Editing a minibinder against endoribonuclease YbeY

The target is endoribonuclease YbeY from Planctomycetota.

Target sequence: MAAKHHKPIVVISSSQKAVRVPRKRIAELVDFISRREGERIGSADIAFVDSDDMASMNRRWLDHRGPTDVLSFDMGKDEAAPGISAQLVICGPVAAKQAKDRGLDVQYEILLYVTHGLLHLMGYEDHTIRGGARMHAREEELLREFLKSGKRGRP

Starting binder sequence: MIYIKNLTPKQKAAVQAFTAIAGLESLENGYEADGGPVPLREDPELYEEAKKLLEYRLKKALKFFEETGYRPEFLQ

Predicted complex (target, then binder):
């Protein structure tokens, strides 16, 4: 596997209307991160949900820390697909509100959520100051490299 | 942003069922519903692999629910 890259199976679904879901860009980003980190991603299931669904999931997972923008689940190895099996749930309304509150592009925030979730599954951590700084620096580097084409839309 | 690890078998089955159902519905109802093309539409072989993977995950999760008597809220 080290010398051969397999294209990840990326499935994106949405049951929310608060944000436009950049399906093609997300699929490209997943593949890009897999290549740059040298970690095989067999599959990525990314579901965009509304606030009610997210609140229900938070109660189920015993987090109870109020509304969250993204949940990244460590499912372990999936015998049906070798490599990382990424399962992410992104709350569209929360993402939209956070981007607005920060004066940021929501499309960039979505790509950041995906990047952050994948790096966690690849062993990065952000519960320590040093680990968090390393993780955030890598996120920025990966997104900058991914977006350096003119398609990011900087005027 | 919350990273969740150490899921119980029940939690893993619930997440797999939820994302598999949502993903299969997305594949069935078409990629144009949310605007823009989906890469799977451009790759029929990868599309079939995605469908088979999600069907497998859903069947495993449903079997787990049947065997344990657990029924996650989103299936009601």
């Amino acid at each position: 596997m080290a010398a051969k890259h397999h294209k990840p199976i990326v499935v994106i679904s949405s049951s929310q209307k608060a944000v436009r879901v950049p399906r093609k860009r997300i699929a490209e980003l997943v593949d890009f991160i897999s290549r740059r980190e040298g970690e095989r991603i067999g599959s990525a299931d990314i579901a965009f949900v509304d606030s009610d669904d997210m609140a229900s999931m938070n109660r189920r997972w015993l987090d109870h820390r109020g509304p969250t923008d993204v949940l990244s689940f460590d499912m372990g190895k999936d015998e049906a697909a070798p490599g990382i099996s990424a399962q992410l749930v992104i709350c569209g309304p929360v993402a939209a509100k956070q981007a607005k509150d920060r004066g940021l592009d929501v499309q960039y925030e979505i790509l950041l959520y995906v990047t952050h979730g994948l790096l966690h599954l690849m062993g990065y951590e952000d519960h320590t100051i040093r680990g968090g700084a390393r993780m955030h620096a890598r996120e920025e580097e990966l997104l900058r490299e991914f977006l350096k084409s003119g398609k990011r839309g900087r005027p | 942003m919350i990273y969740i690890k150490n899921l119980t078998p029940k939690q893993k089955a619930a997440v797999q069922a939820f994302t598999a159902i949502a993903g299969l519905e997305s594949l069935e109802n078409g990629y144009e519903a949310d605007g823009g093309p989906v890469p799977l539409r451009e790759d029929p072989e990868l599309y079939e692999e995605a469908k088979k993977l999600l069907e497998y995950r859903l069947k495993k999760a449903l079997k787990f629910f049947e065997e344990t008597g657990y029924r996650p809220e989103f299936l009601q």

All structures and binding outcomes here are computed predictions, not measurements.

1. In the model, Arg57Gln + Glu73Asp renders the binder less sticky toward the target than the starting design. Arg57, in the binder's second helix, forms salt bridges with target Asp45 and Asp78 and a hydrogen bond with Ser43; neutral glutamine makes none of these. Binder Asp73 keeps its loop's salt bridge to target Arg60, so losing the arginine is the likelier cause. The starting design stays.

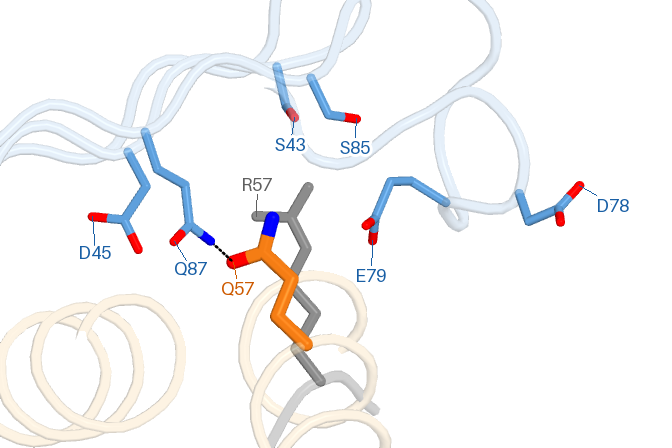
Arg57Gln near target Ser43, Asp45 and Asp78, with the old side chain gray, the new one orange and target residues blue. In every panel, a dashed line is a polar contact in that particular model; the description keeps to bonds found in a majority of the models.

2. Introducing Ala22Phe + Pro72Tyr keeps the predicted affinity about the same. Ala22, in the binder's first helix, only grazes target Ser13, whereas Phe22 lies against Ser13, Ser14, Ser15 and Ala47. Binder position 72 makes no lasting contact either way. Binder Phe18 loses target Val49, which may offset the added packing. Neither edit is kept.

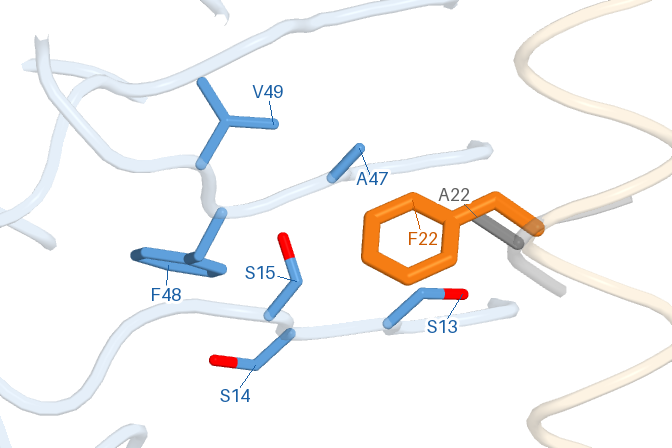
Ala22Phe beside target Ser13, Ser14, Ser15 and Ala47.

3. Should the binder carry Phe18Trp + Leu40Arg, its affinity is expected to hold steady. In the first helix, Phe18 rests on target Val49 and Met57, and the larger tryptophan adds Ala47 and Trp61. The loop edit Leu40Arg gives up only faint contact with target Val10 and Val11. The contacts do not explain why broader packing brings no gain, and both edits are dropped.

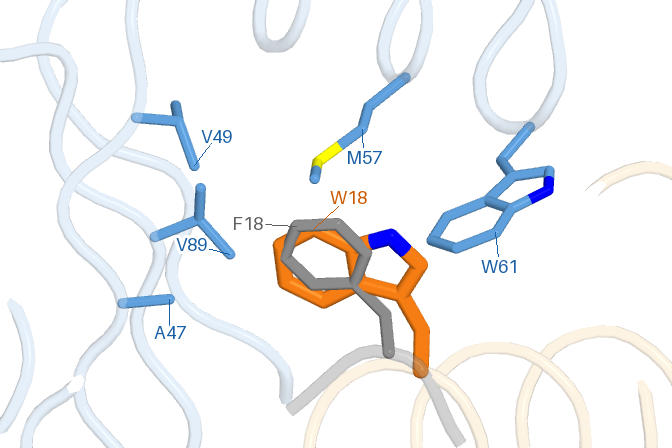
Phe18Trp among target Ala47, Val49, Met57 and Trp61.

4. Checked in silico, Val15Phe + Tyr56Lys looks like a wash. Val15, in the binder's first helix, touches target Phe73 and Met75; phenylalanine leaves Met75 but reaches Met57, Trp61, Leu62 and Leu71. Binder Lys56 loses the tyrosine's contact with target Ala80, and binder Ile4 loses its backbone hydrogen bond to target Asp74. Gains and losses may cancel, and the starting design stays.

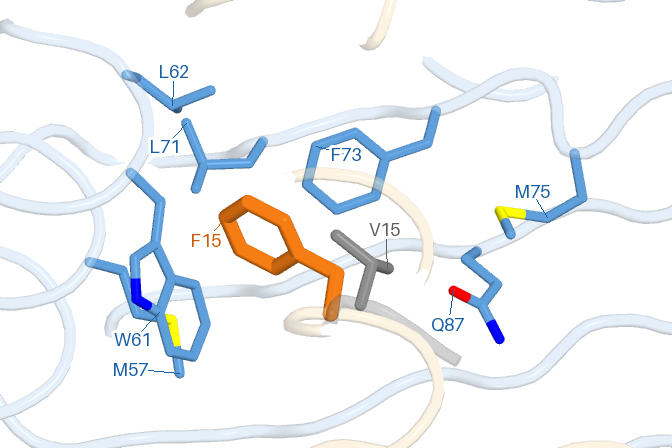
Val15Phe among target Met57, Trp61, Leu62, Leu71, Phe73 and Met75.

5. The predicted interface for Gly23Tyr + Asp43Thr is likely worse than that of the best design so far. Tyrosine covers target Val11, Ile12 and Ser13, which the first-helix glycine hardly reaches, while binder loop position 43 stays peripheral. Binder Ser26 loses its hydrogen bond to the target Ile12 backbone and its packing against Ser13, suggesting that the ring crowds it out. Both edits are dropped.

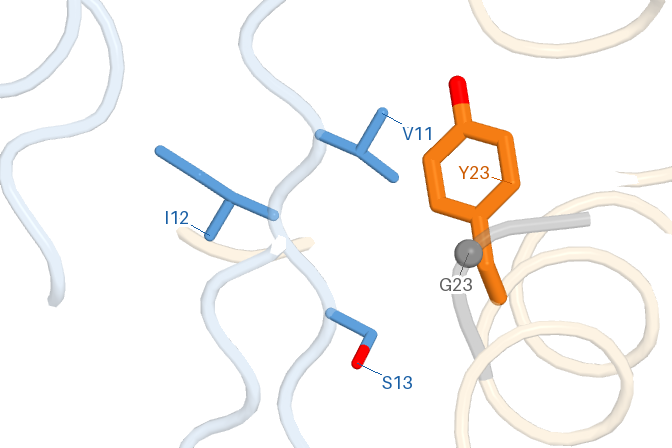
Gly23Tyr beside target Val11, Ile12 and Ser13.

6. As modelled, Thr19Ser + Leu46Thr renders the binder no more or less sticky. At first-helix position 19, either small hydroxyl side chain only skims target Asp45 and Gln87. In the second helix, Thr46 gives up the leucine's contact with target Lys7, which seems to matter little, although a new salt bridge from binder Asp34 to target Arg20 could compensate. Neither edit is kept.

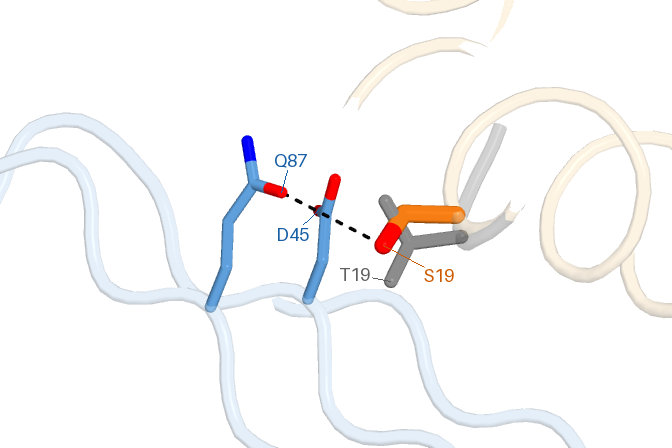
Thr19Ser near target Asp45 and Gln87.

7. Introducing Leu7Arg + Lys12Arg lowers the predicted affinity. Leu7, in the loop after the binder's strand, sits on target Phe73 and Met75. Arg7 keeps Phe73 and hydrogen-bonds to target Gln87 and the Asp74 backbone, but binder positions 7, 12 and 15 all lose their packing against Met75. Binder Ile4 also loses its backbone bond to target Asp74. Charge probably suits this nonpolar patch poorly, and the starting design stays.

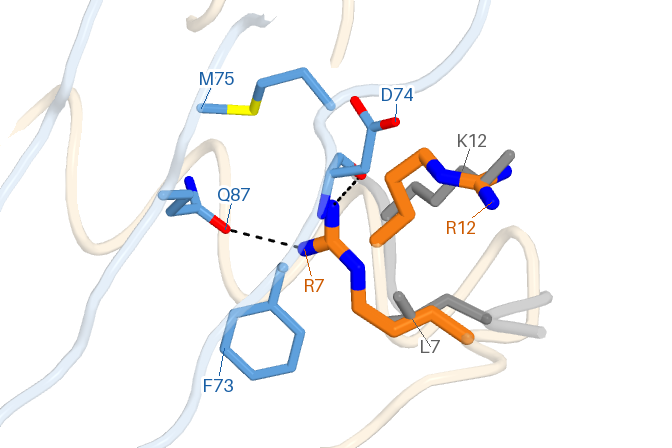
Leu7Arg + Lys12Arg around target Phe73, Asp74, Met75 and Gln87.

8. Should the binder carry Ile4Val + Gln16Asn, its affinity is predicted to rise. Valine, also a branched, strand-friendly residue, preserves the backbone pairing with target Ser72 and Asp74 and touches Leu62 as well as Phe73. In the first helix, the shorter Asn16 exchanges packing against target Met75 for a hydrogen bond to Gln87. Either could improve the fit, and both are carried forward in the new best design so far.

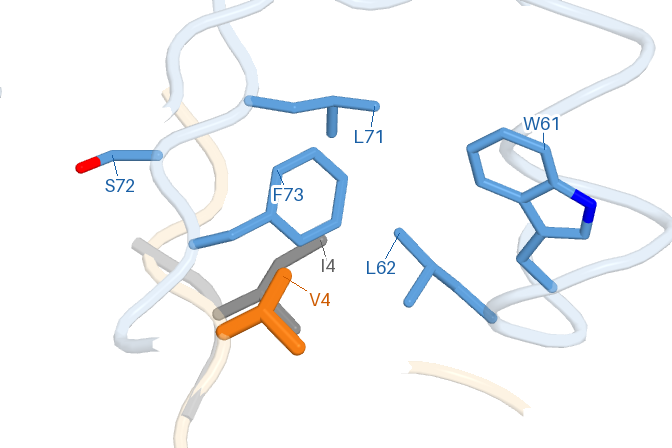
Ile4Val beside target Leu62, Ser72 and Phe73.

9. Checked in silico, Asn16Asp + Phe18Thr looks like a downgrade. Binder Asp16 retains the hydrogen bond to target Gln87, though it adds a negative charge. Binder Phe18 by now spans target Val49, Met57 and Trp61, and the small threonine reaches only Trp61. Uncovering that hydrophobic surface is a plausible cause, but the charge may contribute. Both edits are dropped.

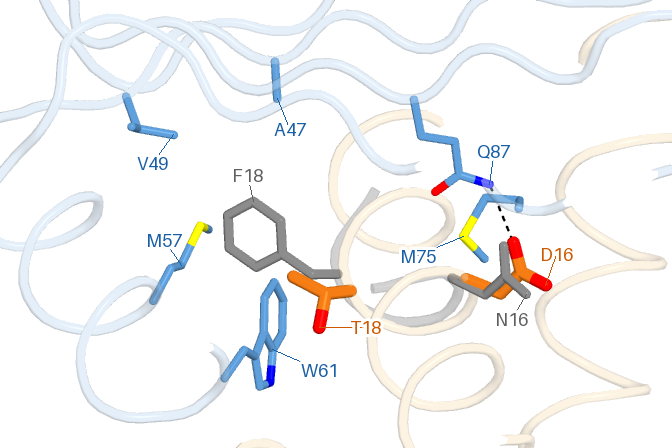
Asn16Asp + Phe18Thr near target Val49, Met57, Trp61 and Gln87.

10. The modelled interface for Lys5Tyr + Ser26Ile is likely worse than that of the best design so far. Binder loop position 5 only brushes target Asp74 with either side chain. In the first helix, Ile26 still touches target Ser13 but lacks serine's hydroxyl, and the hydrogen bond to the Ile12 backbone disappears. Variant 5 loses the same bond, which suggests that it matters. Neither edit is kept.

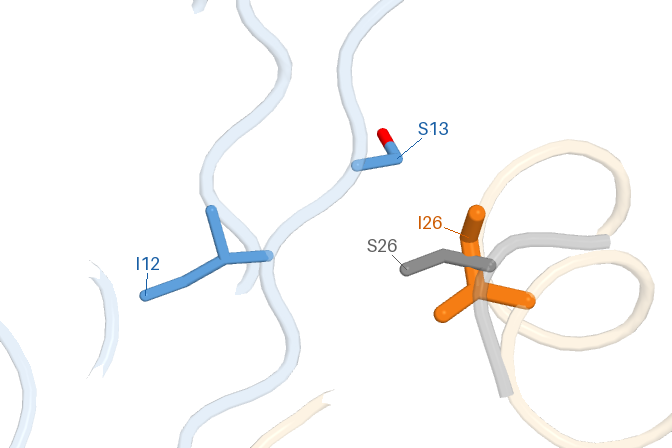
Ser26Ile beside target Ile12 and Ser13.

11. In the model, Pro37Glu + Arg57His renders the binder less sticky. Glu37, in a binder loop, picks up contact with target Lys24. Histidine, shorter than arginine and mostly uncharged, loses the salt bridges to target Asp45 and Asp78 and the hydrogen bonds to Ser43 and Ser85. As in variant 1, this acidic site appears to need a long, positive side chain. Both edits are dropped.

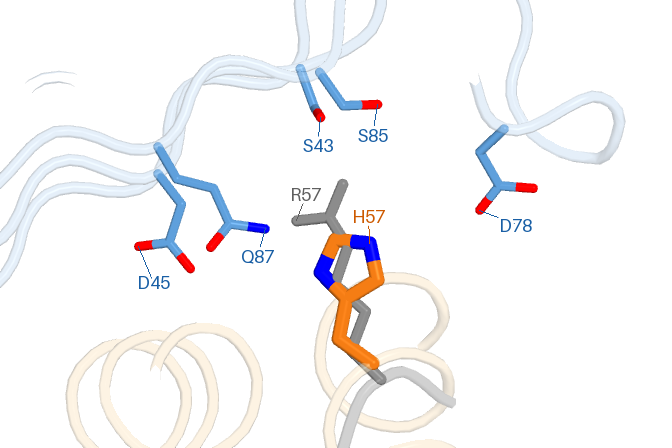
Arg57His among target Ser43, Asp45, Asp78 and Ser85.

12. Introducing Gly36Ser + Glu73Lys leaves the predicted affinity about where it is. Both sit in binder loops, and position 36 has little contact before or after. Reversing the charge at position 73 removes the salt bridge to target Arg60, so that pairing seems dispensable, as salt bridges exposed to water often are. Neither edit is kept.

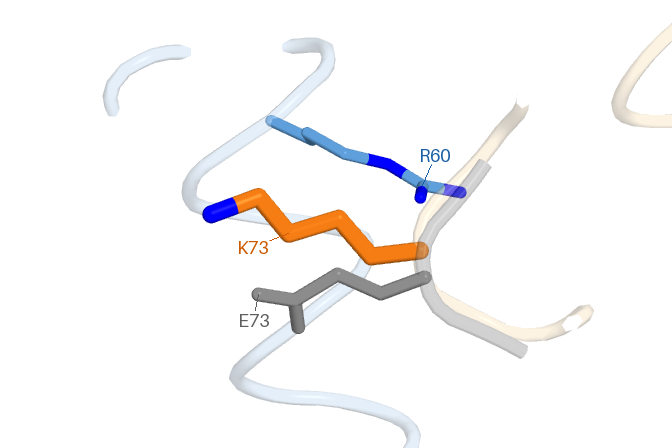
Glu73Lys near target Arg60.

13. Should the binder carry Gln11Ala + Leu53Phe, its affinity is expected to fall sharply. Alanine removes the first helix's hydrogen bond to the target Trp61 backbone, and binder Phe18 also loses Trp61. In the second helix, Leu53 lies against target Ile9, Ala80 and Ala81, whereas the bulkier phenylalanine meets Ser43 and Ala81. The missing bond, an ill-fitting ring or both could be responsible. Both edits are dropped.

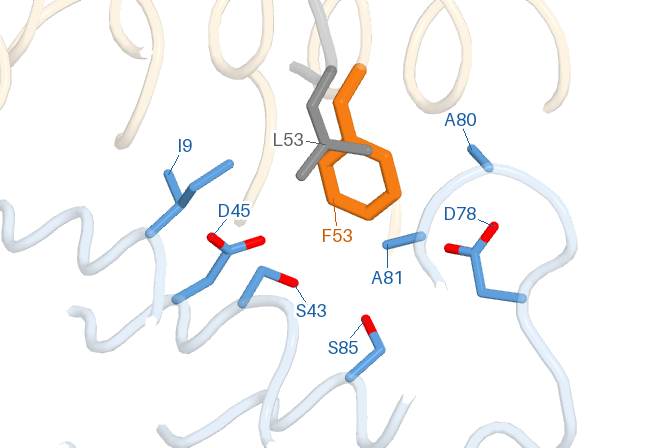
Leu53Phe among target Ile9, Ser43, Ala80 and Ala81.

14. Checked in silico, Leu46Gln + Glu73Arg looks like a wash. Binder Gln46 hydrogen-bonds to the target Lys7 backbone, where leucine now makes only glancing contact. Binder Arg73 puts a positive charge beside target Arg60 in place of the salt bridge. The effects might cancel, but variant 12 already suggests that charge here matters little. Neither edit is kept.

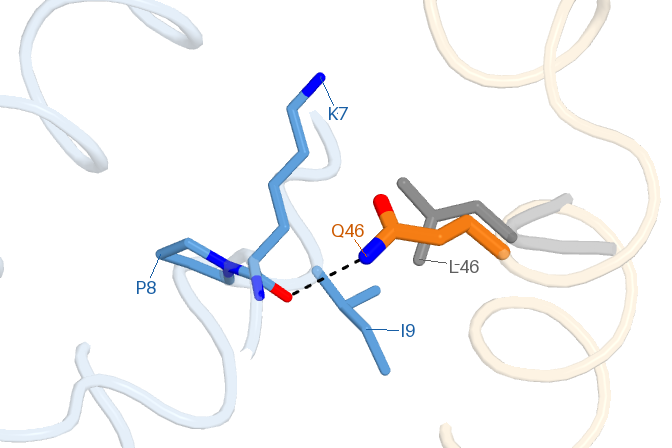
Leu46Gln beside target Lys7, Pro8 and Ile9.

15. The predicted interface for Leu7Ile + Thr19Asn is likely better than that of the best design so far. Binder Leu7 at this stage touches only target Phe73; isoleucine, nonpolar but differently branched, reaches Met75 too. Binder Asn19 keeps the hydrogen bond that threonine now makes to target Gln87 and adds contact with Asp45. Closer packing at either site could explain the gain, and both edits are carried forward.

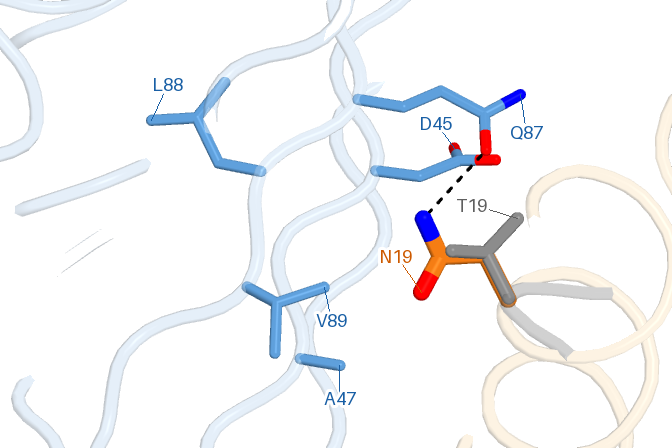
Thr19Asn near target Asp45, Ala47 and Gln87.

16. As modelled, Tyr3Phe + Asn19Leu renders the binder no more or less sticky. On the binder's strand, Phe3 loses tyrosine's hydrogen bond to the target His120 backbone, but still rests on Ser72, Asp74 and His120 and adds Leu121. Binder Leu19 trades the bond to target Gln87 and contact with Asp45 for packing against Ala47 and Gln87. Packing may substitute for the polar contacts. Neither edit is kept.

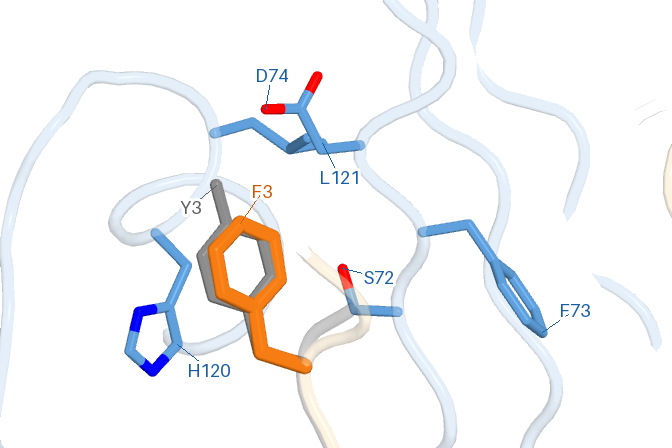
Tyr3Phe among target Ser72, Asp74, His120 and Leu121.

17. Introducing Lys12Arg + Tyr31Glu keeps the computed affinity about level. In the first helix, Arg12 retains lysine's packing against target Met75 and hydrogen bond to its backbone, and adds a salt bridge to Glu79 without evident benefit. Binder loop position 31 only grazes target Arg23 either way. Tolerance of Arg12 here points toward Leu7Arg as the trouble in variant 7. Both edits are dropped.

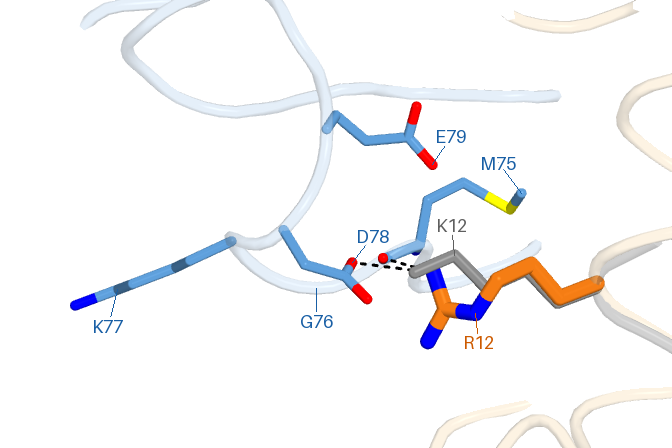
Lys12Arg beside the target loop from Met75 to Glu79.

18. Should the binder carry Ala22Ile + Arg57Ile, its affinity is predicted to fall steeply. Binder Ile22, like alanine, scarcely meets the target. Nonpolar Ile57 forfeits the arginine's bonds to target Ser43, Asp45, Asp78 and Ser85, and binder Ser26 loses its hydrogen bond to target Ile12. Leaving the acidic site unpartnered again seems the main cost, though Ile22 may add to it. Neither edit is kept.

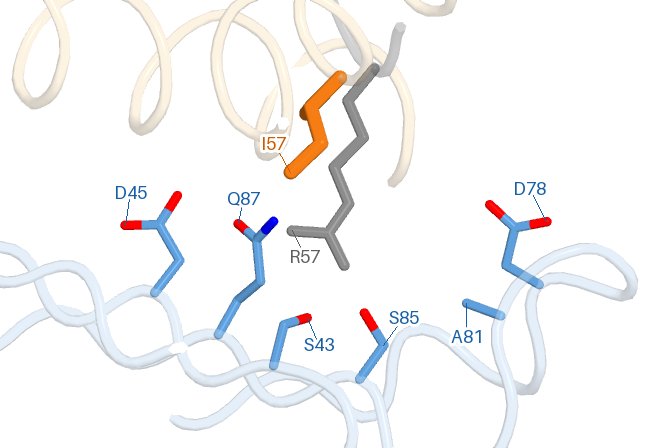
Arg57Ile among target Ser43, Asp45, Asp78 and Ser85.

19. Checked in silico, Tyr3Ser + Asn16Tyr looks like an even trade. Binder Ser3 still touches target His120 but loses the hydrogen bond there and the ring's packing against Ser72 and Asp74. Binder Tyr16 replaces the bond to target Gln87 with one to Ser85 and lies against Met75 and Gln87. One ring's gains may balance the other's loss, and both edits are dropped.

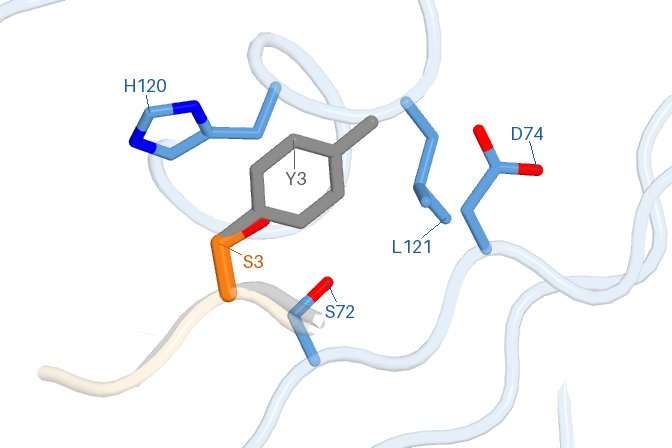
Tyr3Ser near target Ser72, Asp74 and His120.

The best design overall carries Ile4Val + Leu7Ile + Gln16Asn + Thr19Asn. Its predicted binding is far better than that of the starting design, and its interface is modelled with confidence.

Final binder sequence: MIYVKNITPKQKAAVNAFNAIAGLESLENGYEADGGPVPLREDPELYEEAKKLLEYRLKKALKFFEETGYRPEFLQ

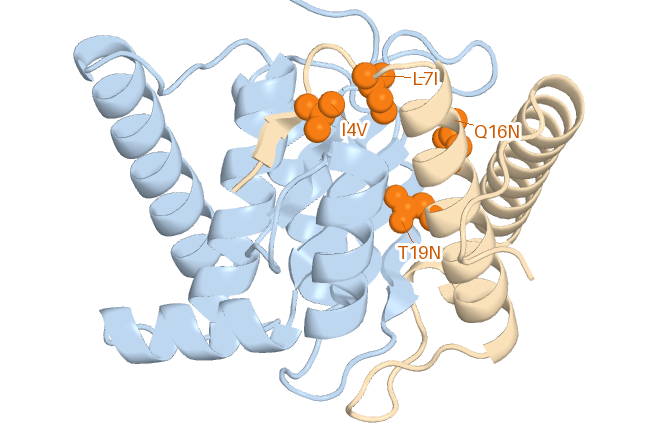
The final complex, with the target pale blue, the binder pale orange and the side chains of Val4, Ile7, Asn16 and Asn19 as orange spheres.

For this target, the predictions favor a binder strand whose Ile2 and Val4 pair with the backbone of target Val70, Ser72 and Asp74. Next to it they favor nonpolar cover: binder Ile7 and Val15 over target Phe73 and Met75, and an aromatic ring at binder position 18 over target Val49, Met57 and Trp61. Asparagines at binder positions 16 and 19 suit target Gln87, though tyrosine at 16 and leucine at 19 are tolerated in the combinations tried.

Among polar contacts, the predictions most consistently favor binder Arg57 against target Asp45 and Asp78, and the hydrogen bond from binder Ser26 to the target Ile12 backbone; every variant lacking either fares worse. Binder positions 46 and 73 appear permissive, and larger rings at 15, 18 or 22 bring no net gain. Because the edits come in pairs, individual effects remain inferences, but the predictions argue against replacing Arg57 or Ser26, placing a positive charge at position 7, shrinking 18, crowding 23, or combining the loss of Gln11 with a bulky ring at 53.